# Nanobody substitutions against a bacterial mutase

A phenylalanine sits at the end of a helix in bacterial N5-carboxyaminoimidazole ribonucleotide mutase, with an aspartate close by on either side. The site spans this helix, the following loop and neighbouring helices rich in charged residues. The binder is a 118-residue nanobody, numbered sequentially rather than by an antibody scheme. All structures and binding outcomes here are computed, not measured.

Target: MTNSTTDVAIIMGSDSDLPIVEAAFSILDSFDVNYTKNVMSAHRTPHEVMELIKTSENNGCKVFIAAAGMAAHLAGAVAAHSTRPVIGIPIESGGMGGIDSLLSTAMMPPGVPVATVAVGKAGAKNSAILAVQILATSNADLAQKLLDYKSNMRDEVLKKDTALNS

Starting nanobody: QVQLVESGGGLVQAGGSLRLSCVVSGSVFIGGRVGWYRQAPGKQRELVAAIRGRRRTEYVDSVKGRFTISKDNAKKTVYLQMNSLKPEDTADYFCNLEDDLFDDIDVWGQGTQVTVSS

The predicted pose of the binder on its target:
Amino acid sequence: MTNSTTDVAIIMGSDSDLPIVEAAFSILDSFDVNYTKNVMSAHRTPHEVMELIKTSENNGCKVFIAAAGMAAHLAGAVAAHSTRPVIGIPIESGGMGGIDSLLSTAMMPPGVPVATVAVGKAGAKNSAILAVQILATSNADLAQKLLDYKSNMRDEVLKKDTALNS
Amino acid sequence: QVQLVESGGGLVQAGGSLRLSCVVSGSVFIGGRVGWYRQAPGKQRELVAAIRGRRRTEYVDSVKGRFTISKDNAKKTVYLQMNSLKPEDTADYFCNLEDDLFDDIDVWGQGTQVTVSS
């Protein structure tokens, strides 16, 4: 019944991932992008994941972000059941330094891609930027915000370079 | 460097209104959280209101419905509209910016005094 659109759906495999995934929320908030956030397990709540994907698409979701650790199946599960782009954040949560989640997120069979970012917080930040980039292909205001964002980032690095040499 | 300059403080009678301004200079305005904090004599600094983008706001309970934080991207300015002011709102008000990308950017302004008289 709602006419509101929510452009990004963020799904994390455990609430323990929240401190990492919050970096994505902050960036989406800064770009005024509407998003949902849910805790779902591909292994423990598979039916609820399918319902969430369908509800999200019906509400206008254009991009999914999925975060999971260990043998991370969540991003792949979303990619298998949606035609929207899926960005995967591998979470470090075992003794493997996140290599297990990185490989299980990235090493998808042909035809079912997951756009995999870095492990952890840096990946969470980049997942949000990549989501904004995808949205910006059809949203001129977001495209302009991304240009300004890149200009600001460039200027800050150059200021640090100047400070280093003073 | 990122700099924050507050203005708009002053003396006002209870029930009155003030509008504080925080002008952000530097490269990080879009990608950060701007917050208004206040510190009364002998008390710790407390969050009053914060904003990310133009719509993601938060407020301490004591100011909800009376204060409104807003952002003007063209002027790189964040405002705090303070209505129905009470003597307990008397404090130094400080603007803070925390950047989403550069973790070493957590910058404060010098503050502006608000005094609410009965």
């Amino acid at each position: 019944m709602t006419n509101s659109t929510t452009d990004v759906a963020i799904i994390m495999g455990s609430d323990s991932d929240l401190p990492i995934v919050e970096a994505a929320f902050s960036i989406l908030d800064s770009f005024d992008v509407n998003y949902t956030k849910n805790v779902m397990s591909a292994h423990r709540t598979p039916h609820e994941v399918m319902e969430l994907i369908k509800t999200s698409e019906n509400n206008g979701c254009k991009v999914f972000i999925a975060a999971a650790g260990m043998a991370a199946h969540l991003a792949g599960a979303v990619a298998a059941h949606s035609t929207r782009p899926v960005i995967g954040i591998p979470i470090e949560s075992g003794g493997m330094g996140g290599i297990d989640s990185l490989l299980s997120t990235a090493m998808m069979p042909p035809g079912v891609p997951v756009a995999t970012v870095a492990v952890g917080k840096a990946g969470a930040k980049n997942s949000a930027i990549l989501a904004v980039q995808i949205l910006a292909t059809s949203n001129a205001d977001l495209a302009q915000k991304l240009l300004d964002y890149k200009s600001n980032m460039r200027d800050e690095v150059l200021k640090k370079d100047t400070a280093l040499n003073s | 460097q990122v700099q924050l300059v507050e203005s708009g403080g002053g003396l006002v009678q209870a029930g009155g209104s003030l509008r504080l301004s925080c002008v952000v200079s530097g490269s990080v305005f879009i990608g950060g959280r701007v917050g208004w904090y206040r510190q009364a004599p002998g008390k710790q600094r407390e969050l009053v209101a914060a904003i990310r983008g133009r719509r993601r706001t938060e407020y301490v309970d004591s100011v909800k419905g009376r204060f409104t934080i807003s952002k003007d991207n063209a002027k790189k300015t964040v405002y705090l509209q303070m209505n129905s002011l009470k003597p307990e709102d008397t404090a130094d008000y400080f603007c803070n910016l925390e950047d989403d990308l550069f973790d070493d950017i957590d910058v404060w302004g010098q503050g502006t005094q608000v005094t609410v008289s009965s």

Each step makes substitutions in the parent, the best nanobody so far.

## Step 1: D100L

In CDR3, D100 lies against target S26 and I27 and hydrogen-bonds to target S30 and, through its backbone, K125. Predicted binding is sharply reduced, and the parent stays. The variant has no reliable pose, possibly because leucine cannot keep the bond to S30.

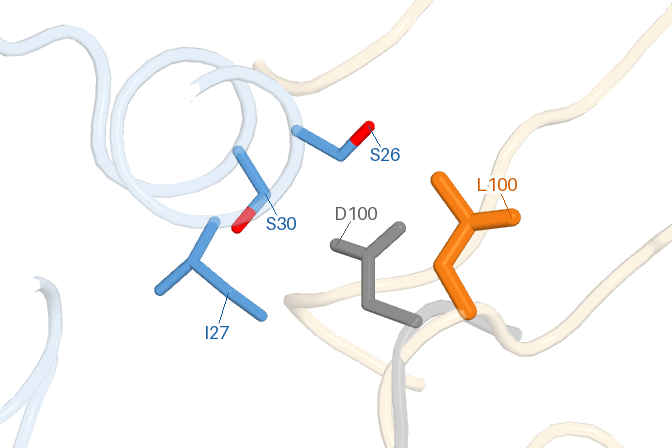
D100L near target S26, I27 and S30, with the old side chain gray, the new one orange and target residues blue. Each close-up shows one of several predicted models, with close polar atoms joined by dashes; the text goes by what most predictions agree on, which may be fewer bonds.

## Step 2: G26D/G53R

G26 in CDR1 grazes target K159, while G53 in CDR2 brushes target D29, S30 and D32. The pair scores far below the parent and is dropped. No convincing complex forms. Arginine may be too large for position 53, but either substitution could be responsible.

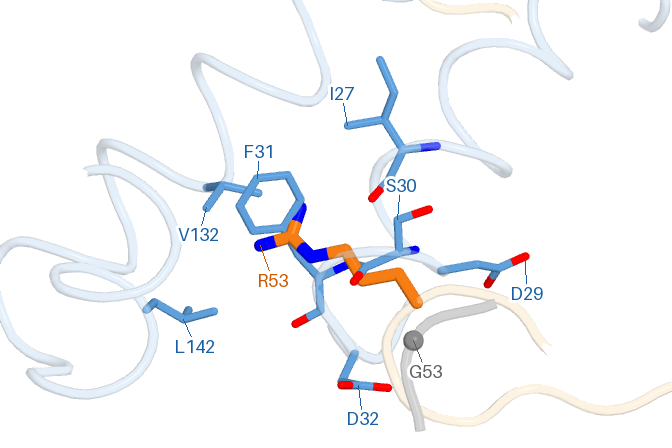
G53R laid onto the parent's pose, with target I27, D29, S30, F31 and D32 among the residues drawn.

## Step 3: R56K/D100L

R56 in CDR2 forms a salt bridge with target D29 and bonds to the backbone of target V33; D100 touches target S26, I27, S30 and K125. Computed binding goes down, so neither substitution is kept. K56 merely rests against D29, and L100 retains only the backbone bond to K125. The lost polar contacts probably contribute.

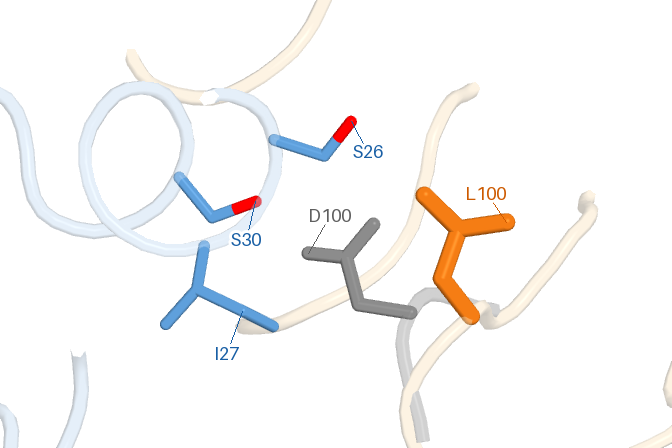
D100L with target S26, I27 and S30.

## Step 4: G31T/R54S

G31 in CDR1 scarcely reaches target S30 and Y149, and R54 in CDR2 bonds to target D32 through its backbone. Predicted binding is improved, and this becomes the parent. T31 packs against target I27, F31 and Y149, plausibly filling space that glycine leaves empty. S54 keeps the backbone bond and adds a side-chain bond to D32. Either or both may account for the gain.

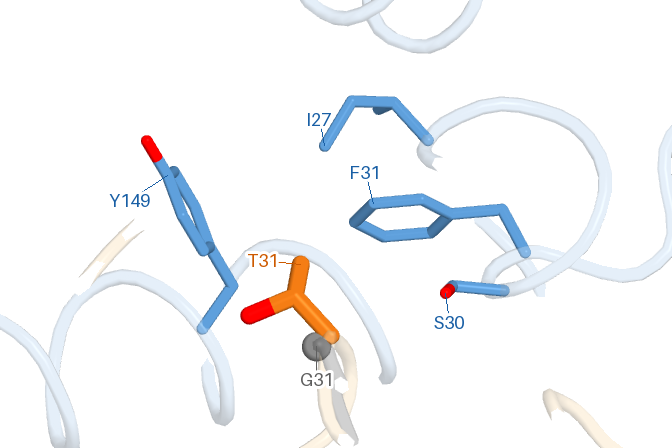
G31T with target I27, S30, F31 and Y149.

## Step 5: S54Y

S54 holds target D32 through both backbone and hydroxyl. With tyrosine, computed binding falls steeply, and serine stays. No dependable pose emerges. Tyrosine carries its hydroxyl much farther out, on a rigid ring that probably suits this close approach poorly.

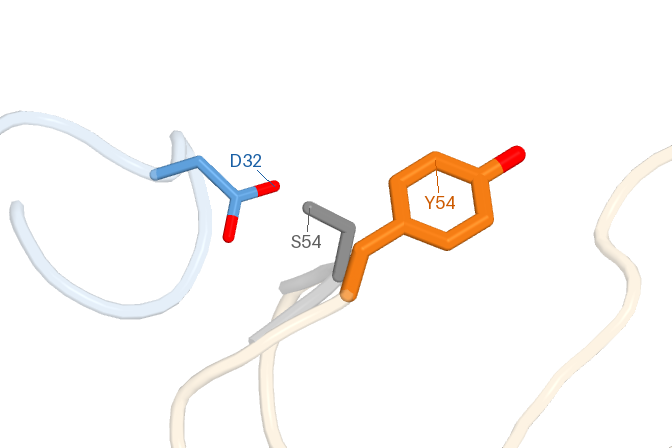
S54Y beside target D32.

## Step 6: L101M

L101 in CDR3 sits against target I27, K125 and Y149. Methionine scores above the parent and is carried forward. It touches the same residues, while binder F102 gains contact with Y149. An unbranched, flexible chain may fit better here, though the contacts alone do not settle it.

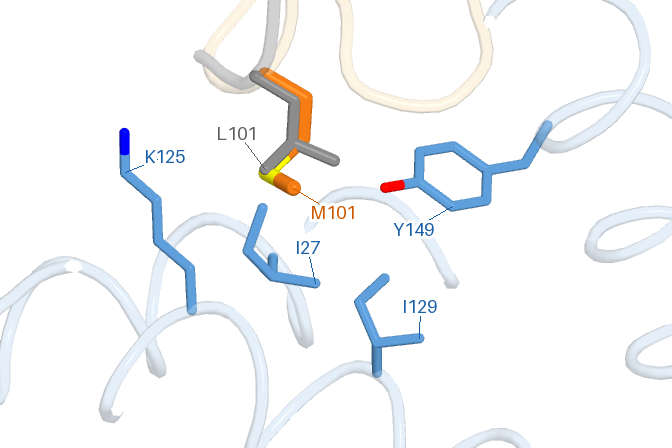
L101M among target I27, K125, I129 and Y149.

## Step 7: I30P/G53D/F102L/D104A

I30 contacts target F31, D148 and Y149, with a backbone bond to N152, and G53 skims target D29, S30 and D32. F102 lies along target Y149, N152, M153 and E156, and D104 sits near that glutamate's like charge. Predicted binding is greatly reduced, and the set is discarded. There is no trustworthy pose. Proline lacks a backbone NH and D53 would face acidic residues, but no single cause is isolated.

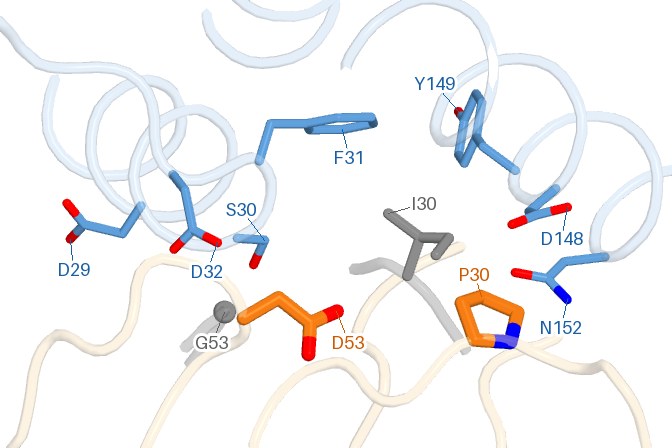
I30P/G53D laid onto the parent's pose, with target D29, S30, F31, D32, D148, Y149 and N152.

## Step 8: S27G/R52I/R56K/D100L

S27 only just reaches target N152. R52 and R56 lie against target D29, R56 with a salt bridge, and D100 now has only its backbone bond to target K125. Computed binding goes up, and all four substitutions enter the parent.

The backbone of G27 bonds to target E156, and neighbouring V28 settles against target Y149, N152 and M153. I52 covers target D29 and S30, K56 keeps the salt bridge, and L100 rests on target S26. Credit cannot be divided. R56K/D100L scored lower in step 3, but D100 has since lost its bond to S30, which may make it cheaper to replace.

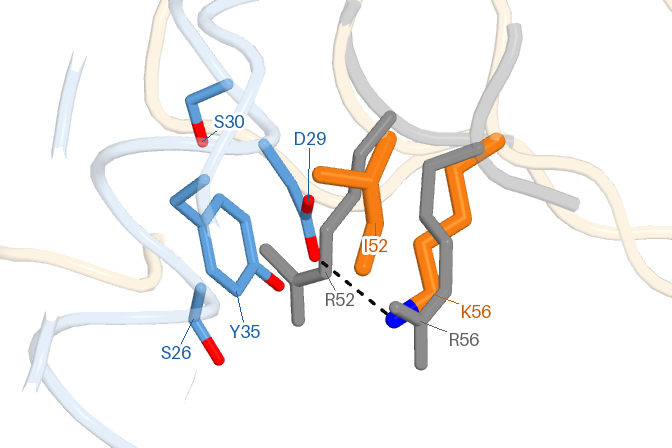
R52I/R56K with target S26, D29, S30 and Y35.

## Step 9: T31W/M101E

T31 contacts target F31 and Y149; M101 contacts target I27, K125 and I129. The variant scores well below the parent, by a large margin, and is set aside. W31 spreads from target S30 to N152, while binder V28 loses its packing. E101 leaves both isoleucines for target Y149 and M153. Crowding by tryptophan and a charge on a hydrophobic patch are both plausible costs.

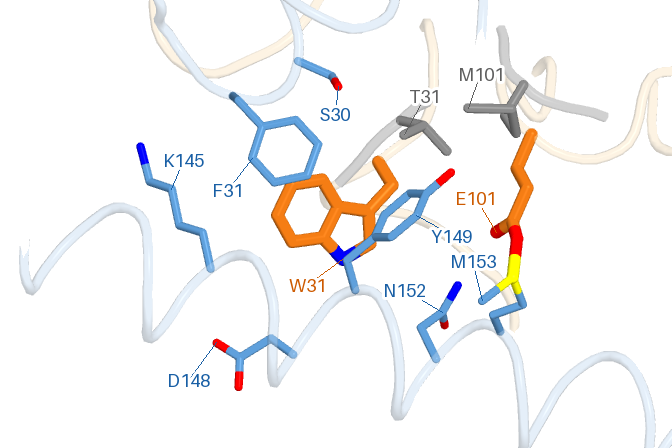
T31W/M101E with target S30, F31, K145, D148, Y149, N152 and M153.

## Step 10: G53V

G53 makes only glancing contact with target D29, S30 and D32. Predicted binding drops heavily, so glycine remains. V53 packs against S30, but binder S54 and R55 lose hydrogen bonds to D32. A side chain here appears to push CDR2 out of position or alter its backbone shape.

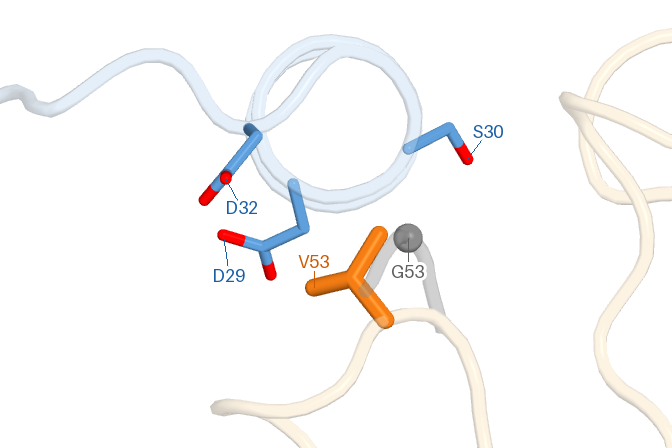
G53V with target D29, S30 and D32.

## Step 11: S54G/L100R

S54 hydrogen-bonds to target D32, and L100 leans on target S26. Computed binding is lower, and the parent is retained. G54 keeps only the backbone bond, while R100 packs against S26 and bonds to it. The missing serine hydroxyl is a possible cause, as is a positive charge near target K125.

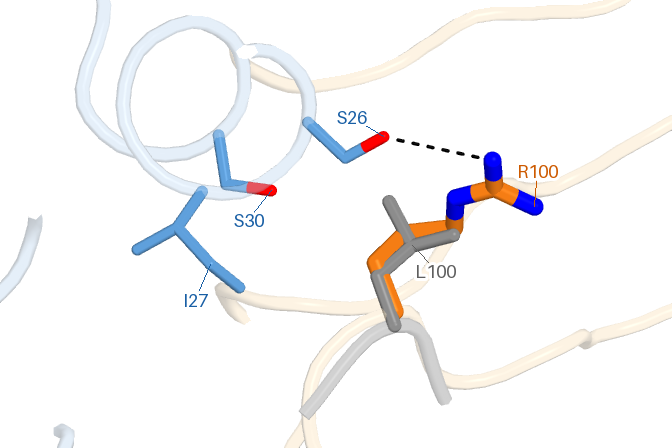
L100R with target S26, I27 and S30.

## Step 12: M101W

M101 packs against target I27, K125 and I129, with a backbone bond to K125. Tryptophan scores far below it and is not kept. W101 trades I27 for target Y149, and CDR1 loses contacts at G27 and V28. The large ring probably crowds the space between the loops.

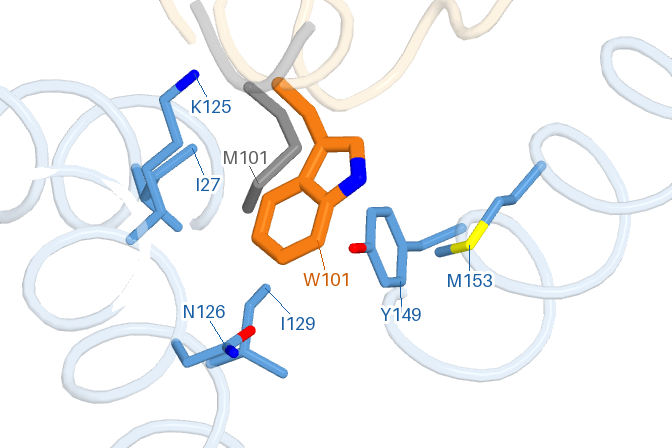
M101W with target I27, K125, N126, I129, Y149 and M153.

## Step 13: K56N

K56 lies against target D29 in a salt bridge. Predicted binding is essentially unchanged, and lysine stays. N56 hydrogen-bonds to the same aspartate, suggesting that a neutral donor can stand in for the charge.

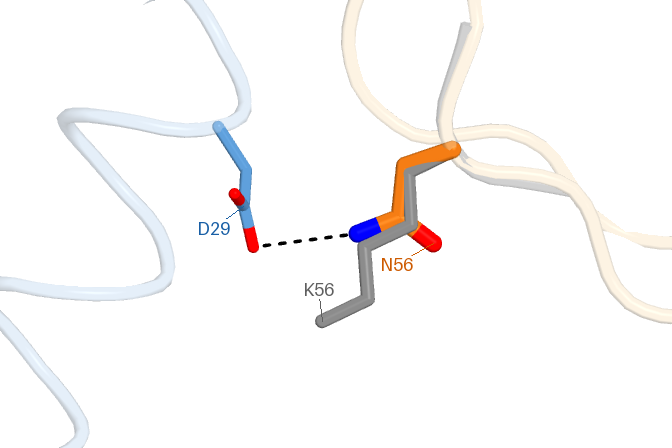
K56N beside target D29.

## Step 14: G27H/V28M

The backbone of G27 bonds to target E156, and V28 packs against target Y149, N152 and M153. The pair scores level with the parent, which stands. H27 lies against target N152 and bonds to D155, while M28 finds no lasting contact. Binder F29 gains packing on N152 and E156, so CDR1 seems to exchange one arrangement for a comparable one.

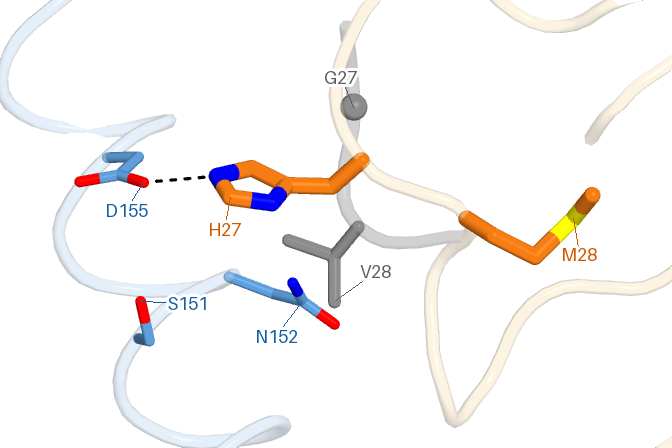
G27H/V28M with target S151, N152 and D155, the parent laid onto the new pose.

## Step 15: I52L/L100I

I52 covers target D29 and S30, and L100 touches target S26. Computed binding holds steady, and the parent is kept. L52 also reaches S26, while I100 adds target I27 and a backbone bond to K125. Similar size and chemistry probably explain the tolerance.

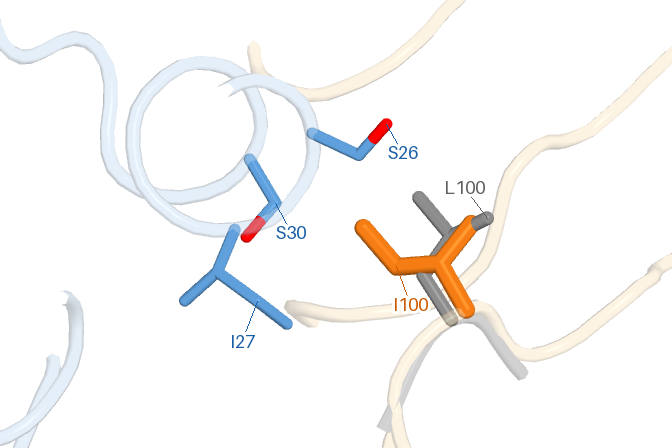
L100I with target S26, I27 and S30.

## Step 16: R55Y

R55 in CDR2 forms a salt bridge with target D32 and hydrogen-bonds to its backbone and to target N34. Predicted binding is about the same, so arginine remains. Y55 simply packs against D32. The lost polar contacts may be worth little because water competes for them.

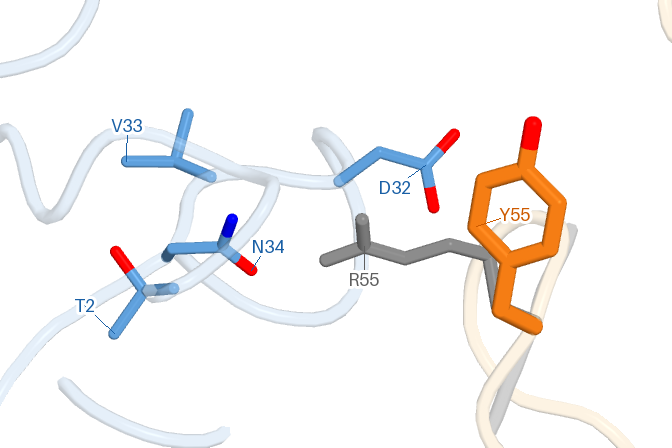
R55Y with target T2, D32, V33 and N34.

## Step 17: I30T/G53S

I30 rests on target F31 and K145, and G53 lightly touches target D29, S30 and D32. Computed binding goes down sharply, and both substitutions are dropped. T30 packs on F31 and target Y149 and bonds to N152. S53 bonds to D32 and the D29 backbone, but binder S54 loses its backbone bond to D32. This echoes G53V, although I30T may contribute.

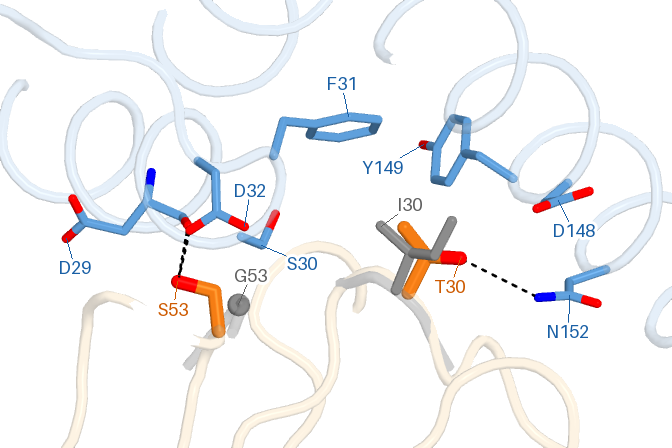
I30T/G53S with target D29, S30, F31, D32, D148, Y149 and N152.

## What the predictions favor

The best design is the step 8 parent, S27G/G31T/R52I/R54S/R56K/D100L/L101M. Its modelled interface is confident, and its predicted binding is far above that of the start.

Final nanobody: QVQLVESGGGLVQAGGSLRLSCVVSGGVFITGRVGWYRQAPGKQRELVAAIIGSRKTEYVDSVKGRFTISKDNAKKTVYLQMNSLKPEDTADYFCNLEDLMFDDIDVWGQGTQVTVSS

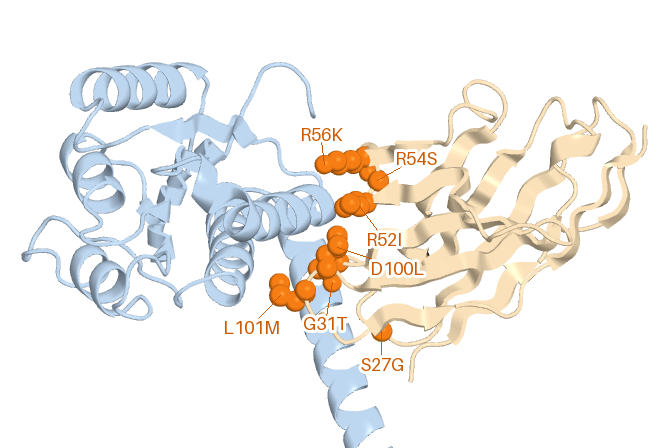
The final complex, with the target pale blue, the binder pale orange and side chains that differ from the start as orange spheres.

On the target's hydrophobic patch of I27, F31, I129, Y149 and M153, the predictions favor moderately sized, uncharged side chains: binder I30, T31 and especially M101, the only gain traced to a single substitution. Tryptophan at 101 fares badly, as does T31W/M101E.

Along target D29 to D32, they favor glycine at binder position 53 and a small hydroxyl at 54. Every variant with a side chain at 53 scores far lower, although only valine is tested alone, and tyrosine at 54 is similarly costly.

Elsewhere there is latitude. Binder positions 52 and 100 accept leucine or isoleucine in the final context, 55 and 56 can each lose their charge, and 27 and 28 tolerate a joint change. Binder D103 and D104 pair with target K125 and K160, though neither is tested alone. Overall, the predictions favor a snug fit and disfavor added contacts that displace the backbone bonds of CDR2 or the packing of neighbouring loops.